Substitutions in a minibinder against an unannotated actinomycete protein

The starting design is an 82-residue helical minibinder that lays its second and third helices across a mostly helical surface of the target, an unannotated Actinomycetes protein or possibly one domain of it. All structures and binding effects here come from computation, not experiment.

Target sequence: MPPTTATLPPATTTVPPTTTTAPPPPPPPAPPVTSPPAANGTISQQNARKSASDYLEVTAFSRSGLIEQLQYEGFSGGDATFAVDSLDIDWNAQAAKSAAEYLSVTSFSRSGLVDQLIYEGFSLEQADYGVSTTGL

Starting binder sequence: DKDFIEKVEESREFQISVLSEILEKIKENPDLMRILFKFIKAMIILAGAIEYYAEGNLEKALKIFDLFLNFLERVEKELKEQ

The two are predicted to dock like this:
């Protein structure tokens, strides 16, 4: 008789519906927290990381600015923070890139450009470093 | 093709609306130049989406365009809080 019905990896619907007849004493994690979170985080964290990475492909961000942008998109603060920190971003390099982006569009005084980077969420040290790379 | 270009064109009124409001509020508070530079960052994101489109990467172009809209909406929200 045909053995082929046993080869479908996702089709063993051995996961019952979560509707049980009684409230369980501890709620069972809906399926399953038995595996640790993937090394890259939960699905929400992985999606937040992908969105963060996509932003960084096209423009520079400060750490706090990128986290806040992800939260605006609906990610929790915890997931956004996890995602951004998991990318191991060099925030001094981001400050330098942001300074260069602004100078490609218009002139700034050194102090004006530092102030703009701080407004965008860079620390004073990061902003100062970023502007120092521009020759201002 | 047509979907991306049409999306960019449909966003034009929103872009102009945000820029116009920034300019009006700068007349009352010149410190709001800081938000104009965030609007410029939104335009950099849009330029990134257009570059992906010009390279033939429609999927990436549409994704980056959605990020552009999200960023611009946040710029508008910050502006309204001024």
């Amino acid at each position: 008789m045909p053995p082929t019905t046993a080869t479908l990896p996702p089709a063993t619907t051995t996961v019952p519906p979560t509707t049980t007849t009684a409230p369980p004493p501890p709620p069972p994690p809906a399926p399953p927290v038995t595996s640790p979170p993937a090394a890259n985080g939960t699905i929400s964290q992985q999606n937040a990381r992908k969105s963060a990475s996509d932003y960084l492909e096209v423009t520079a961000f400060s750490r706090s600015g990128l986290i806040e942008q992800l939260q605006y998109e609906g990610f929790s603060g915890g997931d956004a923070t996890f995602a951004v920190d998991s990318l191991d971003i060099d925030w001094n390099a981001q400050a330098a890139k942001s300074a260069a982006e602004y100078l490609s569009v218009t002139s700034f005084s050194r102090s004006g450009l530092v102030d703009q980077l701080i407004y965008e969420g860079f620390s004073l040290e990061q902003a100062d470093y970023g502007v120092s790379t521009t020759g201002l | 093709d047509k979907d991306f270009i049409e999306k960019v064109e449909e966003s034009r009124e929103f872009q102009i609306s945000v820029l116009s409001e920034i300019l009006e509020k700068i007349k009352e508070n010149p410190d709001l130049m800081r938000i104009l530079f965030k609007f410029i960052k939104a335009m950099i994101i849009l330029a990134g989406a257009i570059e992906y489109y010009a390279e033939g990467n429609l999927e990436k172009a549409l994704k980056i365009f959605d990020l552009f809209l999200n960023f611009l909406e946040r710029v508008e929200k910050e502006l309204k809080e001024q």

From the binder's second helix, Phe37 rests among target Tyr102, Thr106, Phe108 and Gln116, while Lys41 reaches target Thr59 and Glu101. The third helix runs past target Asp54, Tyr55, Gln69 and Tyr72. Each round modifies the parent, the best design so far, and its substitutions are kept only if predicted binding improves.

Round 1 tests K38N + K41Q + R74L. Binder Lys38 lies against target Tyr119. Lys41 hydrogen-bonds to target Thr59 and the Ala60 backbone and forms a salt bridge with Glu101, while Arg74 pairs with target Glu68 and contacts Gln69 and Tyr72. Once these substitutions are in the sequence, predicted affinity is much lower. Asn38 only grazes the target, Gln41 keeps just the Thr59 bond, and Leu74 makes no lasting contact. Losing two salt bridges probably contributes.

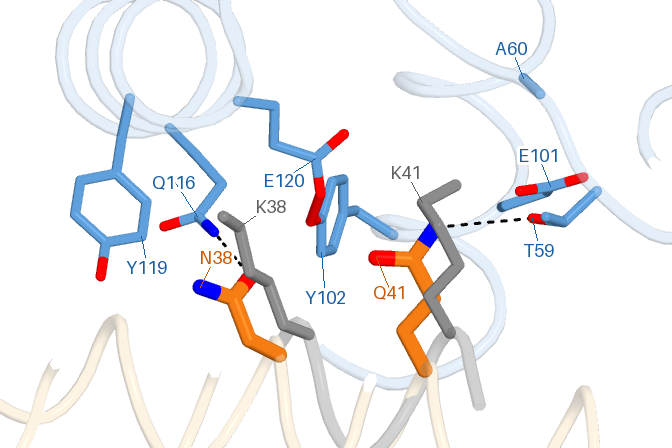
K41Q and K38N near target Thr59, Glu101 and Tyr119, with old side chains gray, new ones orange and target residues blue. Each close-up shows one of several predicted models, with close polar atoms joined by dashes; the text counts only contacts that most of the models share.

Round 2 combines K41F + F71L, replacing the same lysine and a phenylalanine that sits against target Phe61 and Gln69. Introduced into the binder, the pair reduces predicted affinity. The pose shifts, Phe41 leans on target Glu101 and Tyr102, and Leu71 loses steady contact. A ring cannot supply the lysine's polar bonds, and leucine may be too small to replace Phe71.

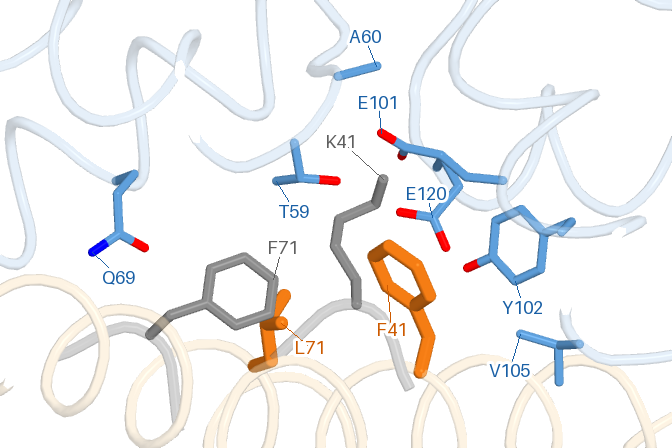
K41F and F71L with target Thr59, Gln69, Glu101 and Tyr102.

Round 3 applies N70P + R74N. Binder Asn70 touches target Glu73, and Arg74 bridges to target Glu68. The variant is predicted to associate less readily than the parent. Both new residues contact target Gln69 and Tyr72, but the salt bridge is gone, and proline may strain the third helix.

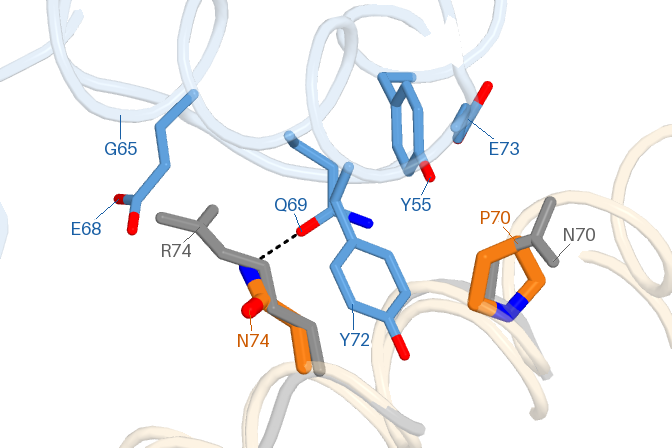
R74N and N70P with target Glu68, Gln69, Tyr72 and Glu73.

Round 4 tests R34P + L67K. Binder Arg34 touches target Tyr119 and makes a backbone hydrogen bond with Gln116, and Leu67 rests on target Asp54 and Tyr55. With both in place, predicted affinity is higher, and this variant becomes the parent. Pro34 preserves the arginine's contacts. Lys67 still lies along target Asp54 and Tyr55 but adds a hydrogen bond to Ser51 and a salt bridge with Glu73. A long, positively tipped side chain plausibly suits this acidic patch, although neither substitution is tested alone.

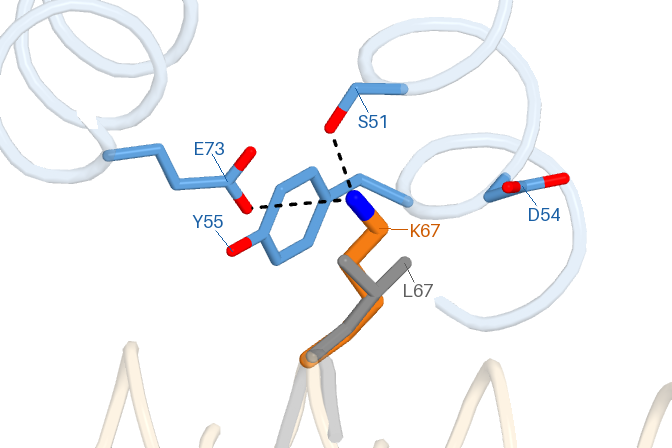
L67K with target Ser51, Asp54, Tyr55 and Glu73.

Round 5 introduces I35V + I40T + E73K. The binder's two isoleucines only brush target Tyr119 and Val105, and its Glu73 lies on target Tyr72. Together, the substitutions leave predicted affinity about the same. Val35 and Thr40 remain peripheral, and Lys73 keeps the tyrosine contact, which appears indifferent to charge.

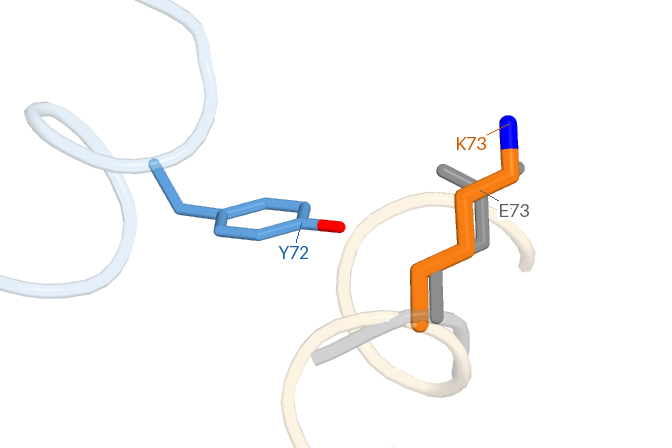
E73K beside target Tyr72.

Round 6 applies K41N + K63N + I64P. Binder Lys41 links target Thr59, Ala60 and Glu101, Lys63 touches target Asp54, and Ile64 covers target Asp54 and Val58. The variant is expected to associate far less readily than the parent. Asn41 retains only Thr59, Asn63 bonds to Asp54, and Pro64 keeps only Val58. Binder Lys60 also loses its salt bridges. The shortened residue 41 and a proline within the helix are both plausible causes.

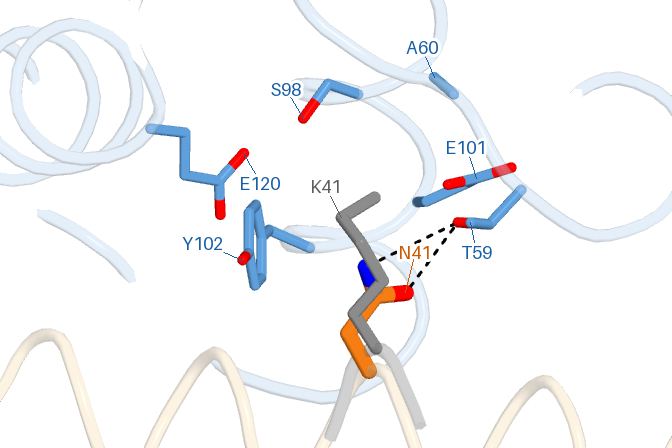
K41N with target Thr59, Ala60 and Glu101.

Round 7 tests Y52K + K67S + R74F. Binder Tyr52 hydrogen-bonds to target Glu57, while Lys67 and Arg74 pair with target Glu73 and Glu68, respectively. Once these are in the sequence, predicted affinity is lower. Lys52 finds no stable partner, and Ser67 reaches only target Tyr55. Phe74 still covers target Glu68, Gln69 and Tyr72, but without polar bonds. Removing Lys67's contacts may account for part of the loss.

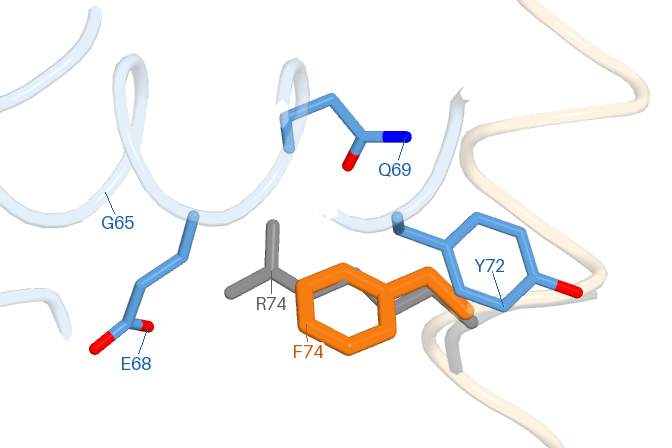
R74F with target Gly65, Glu68, Gln69 and Tyr72.

Round 8 combines P34L + F37R + K38M. Binder Pro34 and Lys38 touch target Tyr119, and Phe37 occupies the site lined by target Tyr102, Thr106, Phe108 and Gln116. Introduced together, they sharply reduce predicted affinity. Leu34 and Met38 maintain their predecessors' contacts, whereas Arg37 loses Thr106 and a backbone bond with Tyr102. A charge in this partly aromatic site is the likeliest liability.

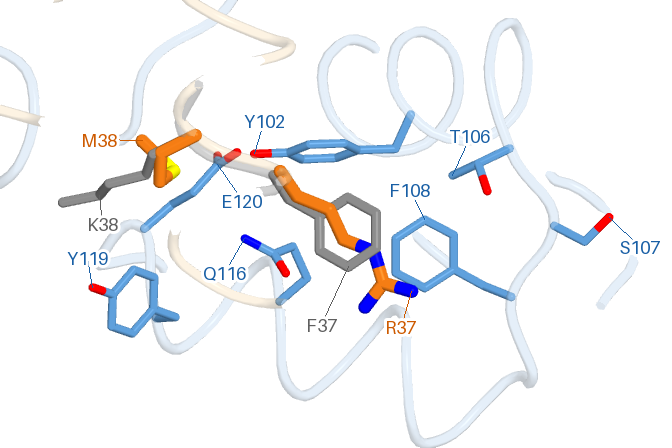
F37R and K38M with target Tyr102, Thr106, Phe108, Gln116 and Tyr119.

Round 9 applies F37Y + K67V, altering that same phenylalanine and the lysine that bonds to target Ser51 and Glu73. The variant is predicted to associate much less readily than the parent. Tyr37 keeps the ring's neighbours but loses the backbone bond with target Tyr102, and Val67 touches only target Tyr55. The added hydroxyl may fit poorly, but the loss of Lys67's polar bonds could matter as much.

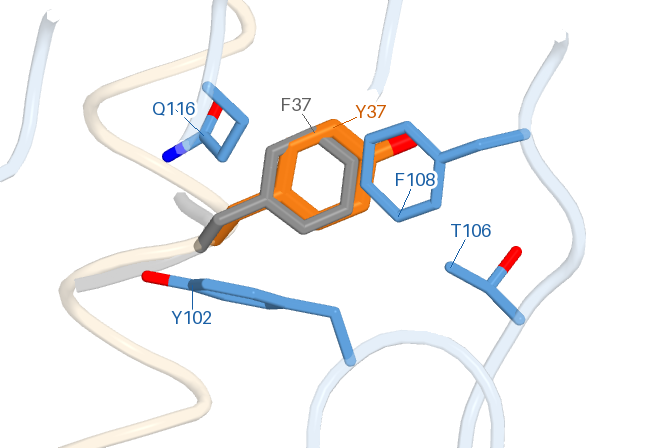
F37Y with target Tyr102, Thr106, Phe108 and Gln116.

Round 10 tests P34Y + R74I. Binder Pro34 contacts target Gln116 and Tyr119, and Arg74 extends across target Gly65, Glu68, Gln69 and Tyr72. With these substitutions, predicted affinity is lower. Tyr34 reproduces the proline's contacts, while Ile74 reaches only Gln69 and Tyr72. The reduced coverage at position 74 is the more likely cause.

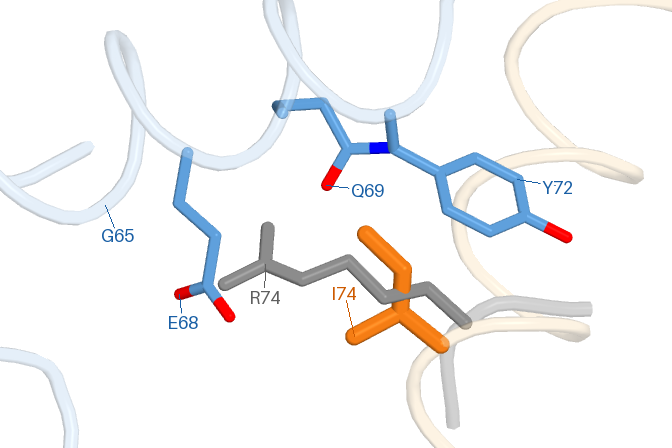
R74I with target Gly65, Glu68, Gln69 and Tyr72.

Round 11 introduces I45Y + R74E. Binder Ile45 nestles against target Tyr55, Val58 and Thr59, and Arg74 complements target Glu68. The pair severely compromises predicted affinity. Glu74 places a negative charge beside Glu68, where repulsion is likely. Tyr45 gains contacts, but its bulk may disturb its neighbours, since binder Lys41 loses its bond to target Thr59 and Phe71 leaves target Phe61.

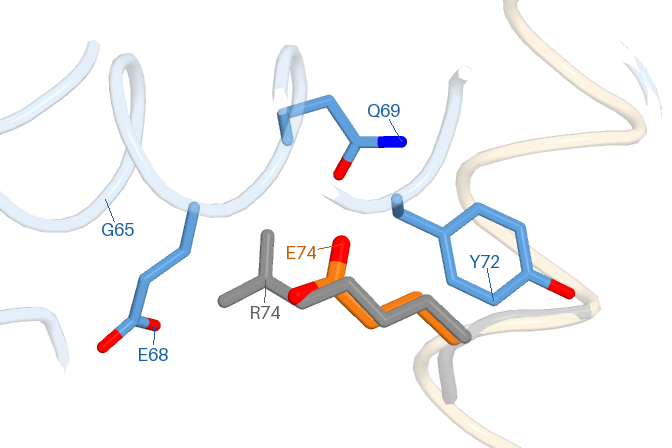
R74E with target Gly65, Glu68, Gln69 and Tyr72.

Round 12 applies K38L + N70V to binder residues that touch target Tyr119 and Glu73, respectively. The variant is predicted to associate about as readily as the parent. Leu38 lies on target Tyr119 and Glu120, and Val70 moves to target Tyr72. Nonpolar contact appears sufficient at both positions.

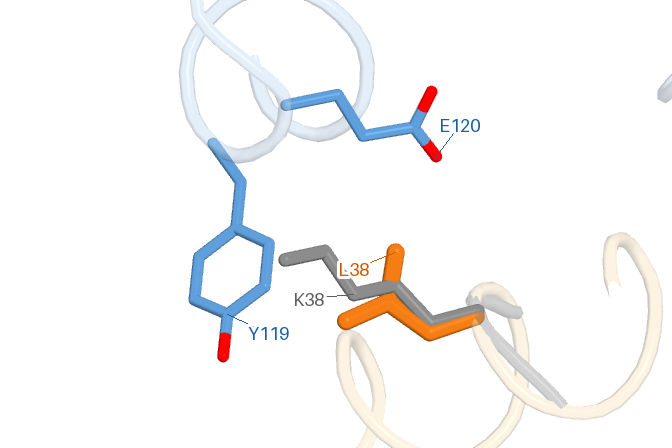
K38L with target Tyr119 and Glu120.

Round 13 tests I35R + I44V + E73D. Binder Ile35 grazes target Tyr119, Ile44 lightly touches target Val58, Thr59 and Glu101, and the binder's Glu73 rests on target Tyr72. Once these are in the sequence, predicted affinity is essentially unchanged. Arg35 and Val44 stay marginal, and Asp73 adds a hydrogen bond to Tyr72. A few hydrogen bonds lapse elsewhere, perhaps offsetting that gain.

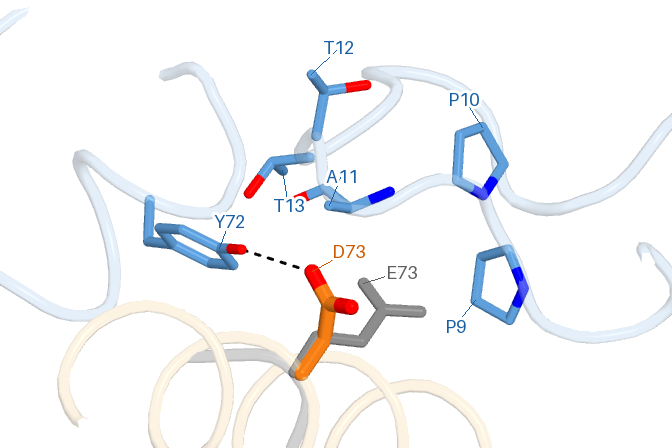
E73D with target Tyr72 and Pro9 to Thr13, with the old binder superimposed on the new pose.

Round 14 combines I35V + Y52R, changing the binder's peripheral isoleucine and the tyrosine bonded to target Glu57. Introduced into the binder, they leave predicted affinity roughly conserved. Val35 remains at the edge, and Arg52 forms a salt bridge with Glu57, apparently an even exchange for the hydrogen bond.

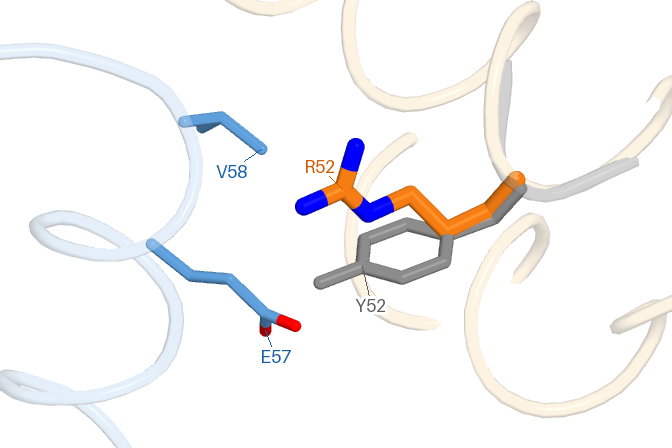
Y52R with target Glu57 and Val58.

Round 15 applies I35V + I64L + F71H. Binder Ile35 skims target Tyr119, Ile64 covers target Asp54 and Val58, and Phe71 meets target Phe61 and Gln69. The variant is expected to associate far less readily than the parent. Leu64 and His71 keep those partners, and His71 adds a bond to Gln69, so the contacts do not explain the loss. Because I35V has been tolerated twice, leucine's different shape or histidine's polarity is more suspect.

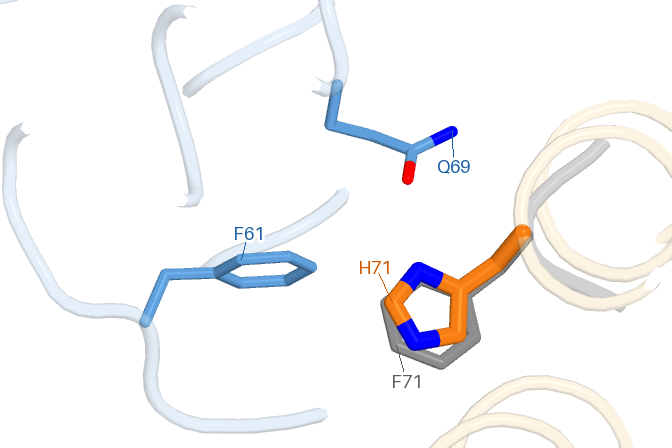
F71H with target Phe61 and Gln69.

Round 16 tests I35M + F71I, again replacing the isoleucine near target Tyr119 and the ring against target Phe61 and Gln69. With both present, predicted affinity is lower. Met35 settles on Tyr119, while Ile71 keeps Phe61 but exchanges Gln69 for target Tyr55. A branched side chain may fit here less well than a flat, nonpolar ring.

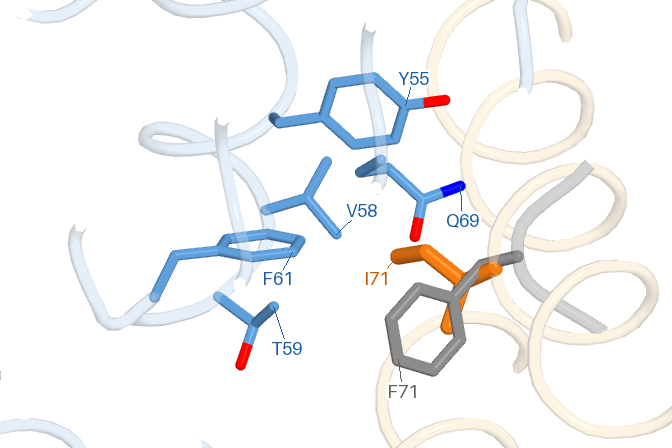
F71I with target Tyr55, Phe61 and Gln69.

Round 17 introduces P34E + K38N + I45Y. Binder Pro34 and Lys38 lie on target Tyr119, and Ile45 contacts target Tyr55, Val58 and Thr59. The combination greatly reduces predicted affinity. Glu34 scarcely reaches the target, Asn38 bonds to Tyr119, and Tyr45 retains only Thr59. As in round 11, binder Lys41 loses its Thr59 bond, again suggesting that tyrosine is too bulky at position 45.

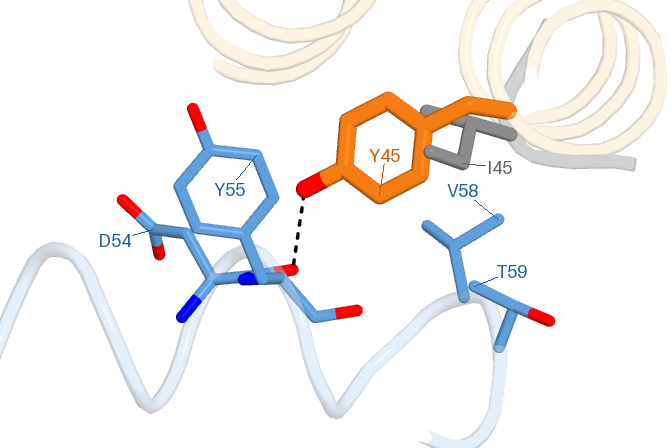
I45Y with target Asp54, Tyr55, Val58 and Thr59.

Round 18 applies E28K + Y52F + R74Y. Binder Glu28, in the first helix, has no steady target contact, Tyr52 bonds to target Glu57, and Arg74 bridges to target Glu68. The variant is predicted to associate more readily and becomes the parent. Lys28 stays off the interface, Phe52 rests on Glu57, and Tyr74 spans target Glu68, Gln69 and Tyr72. Binder Asn70 gains hydrogen bonds with target Gln69 and Glu73, and binder Lys77 reaches Tyr72. Broad aromatic contact may compensate for the lost salt bridge, but Phe74 covers the same residues in round 7, and no substitution can be credited alone.

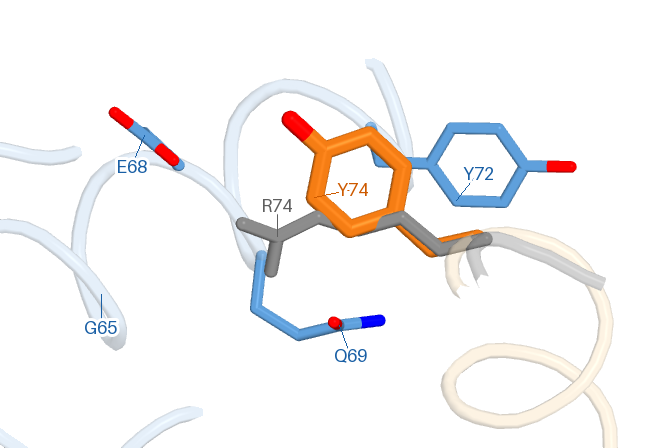
R74Y with target Gly65, Glu68, Gln69 and Tyr72.

Round 19 tests N70Q + F71L. Binder Asn70 now bonds with target Gln69 and Glu73, and Phe71 still lies against target Phe61 and Gln69. Once both are in the sequence, predicted affinity is lower. Gln70 loses the hydrogen bond to Glu73, Leu71 loses Phe61, and binder Tyr74 slips off Gln69. The result again suggests a preference for phenylalanine at position 71.

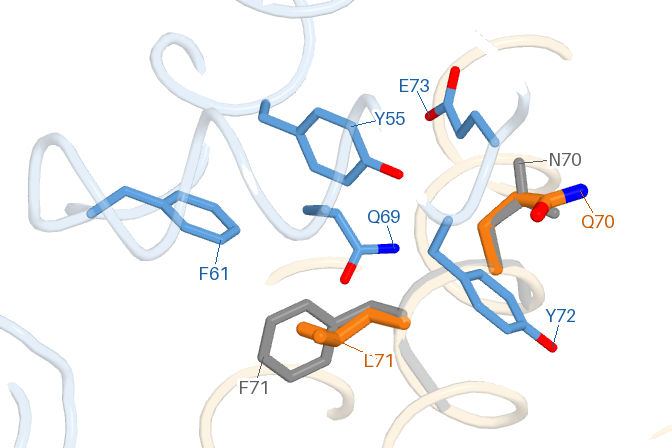
N70Q and F71L with target Phe61, Gln69, Tyr72 and Glu73.

The best design overall comes from round 18 and carries E28K + R34P + Y52F + L67K + R74Y. It is predicted to bind better than the starting design, and its interface is modelled with confidence.

Final binder sequence: DKDFIEKVEESREFQISVLSEILEKIKKNPDLMPILFKFIKAMIILAGAIEFYAEGNLEKALKIFDKFLNFLEYVEKELKEQ

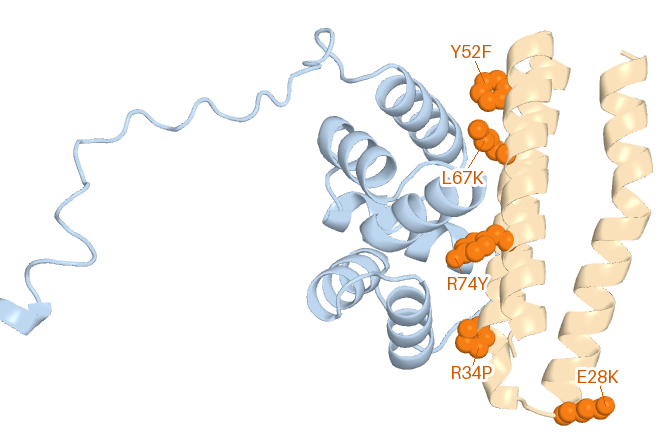
The final complex, with the target pale blue, the binder pale orange and side chains that differ from the start as orange spheres.

Because every variant combines substitutions, the preferences at single positions are inferences. The predictions favor nonpolar binder residues at three sites: Phe37 against target Tyr102 and Phe108, a compact Ile45 against target Tyr55 and Val58, and Phe71 against target Phe61. They also favor long, positive side chains at two others, with Lys41 reaching target Thr59 and Glu101, and Lys67 reaching target Ser51 and Glu73. Position 74 does best with tyrosine or arginine, which are large, can form hydrogen bonds and span target Glu68 to Tyr72. Binder positions 35 and 73 tolerate varied chemistry, and position 52 accepts an aromatic ring or arginine. The predictions argue against shortening Lys41 or Lys67, adding polarity at 37 or 71, enlarging Ile45, placing an acid beside target Glu68, and putting proline within the third helix.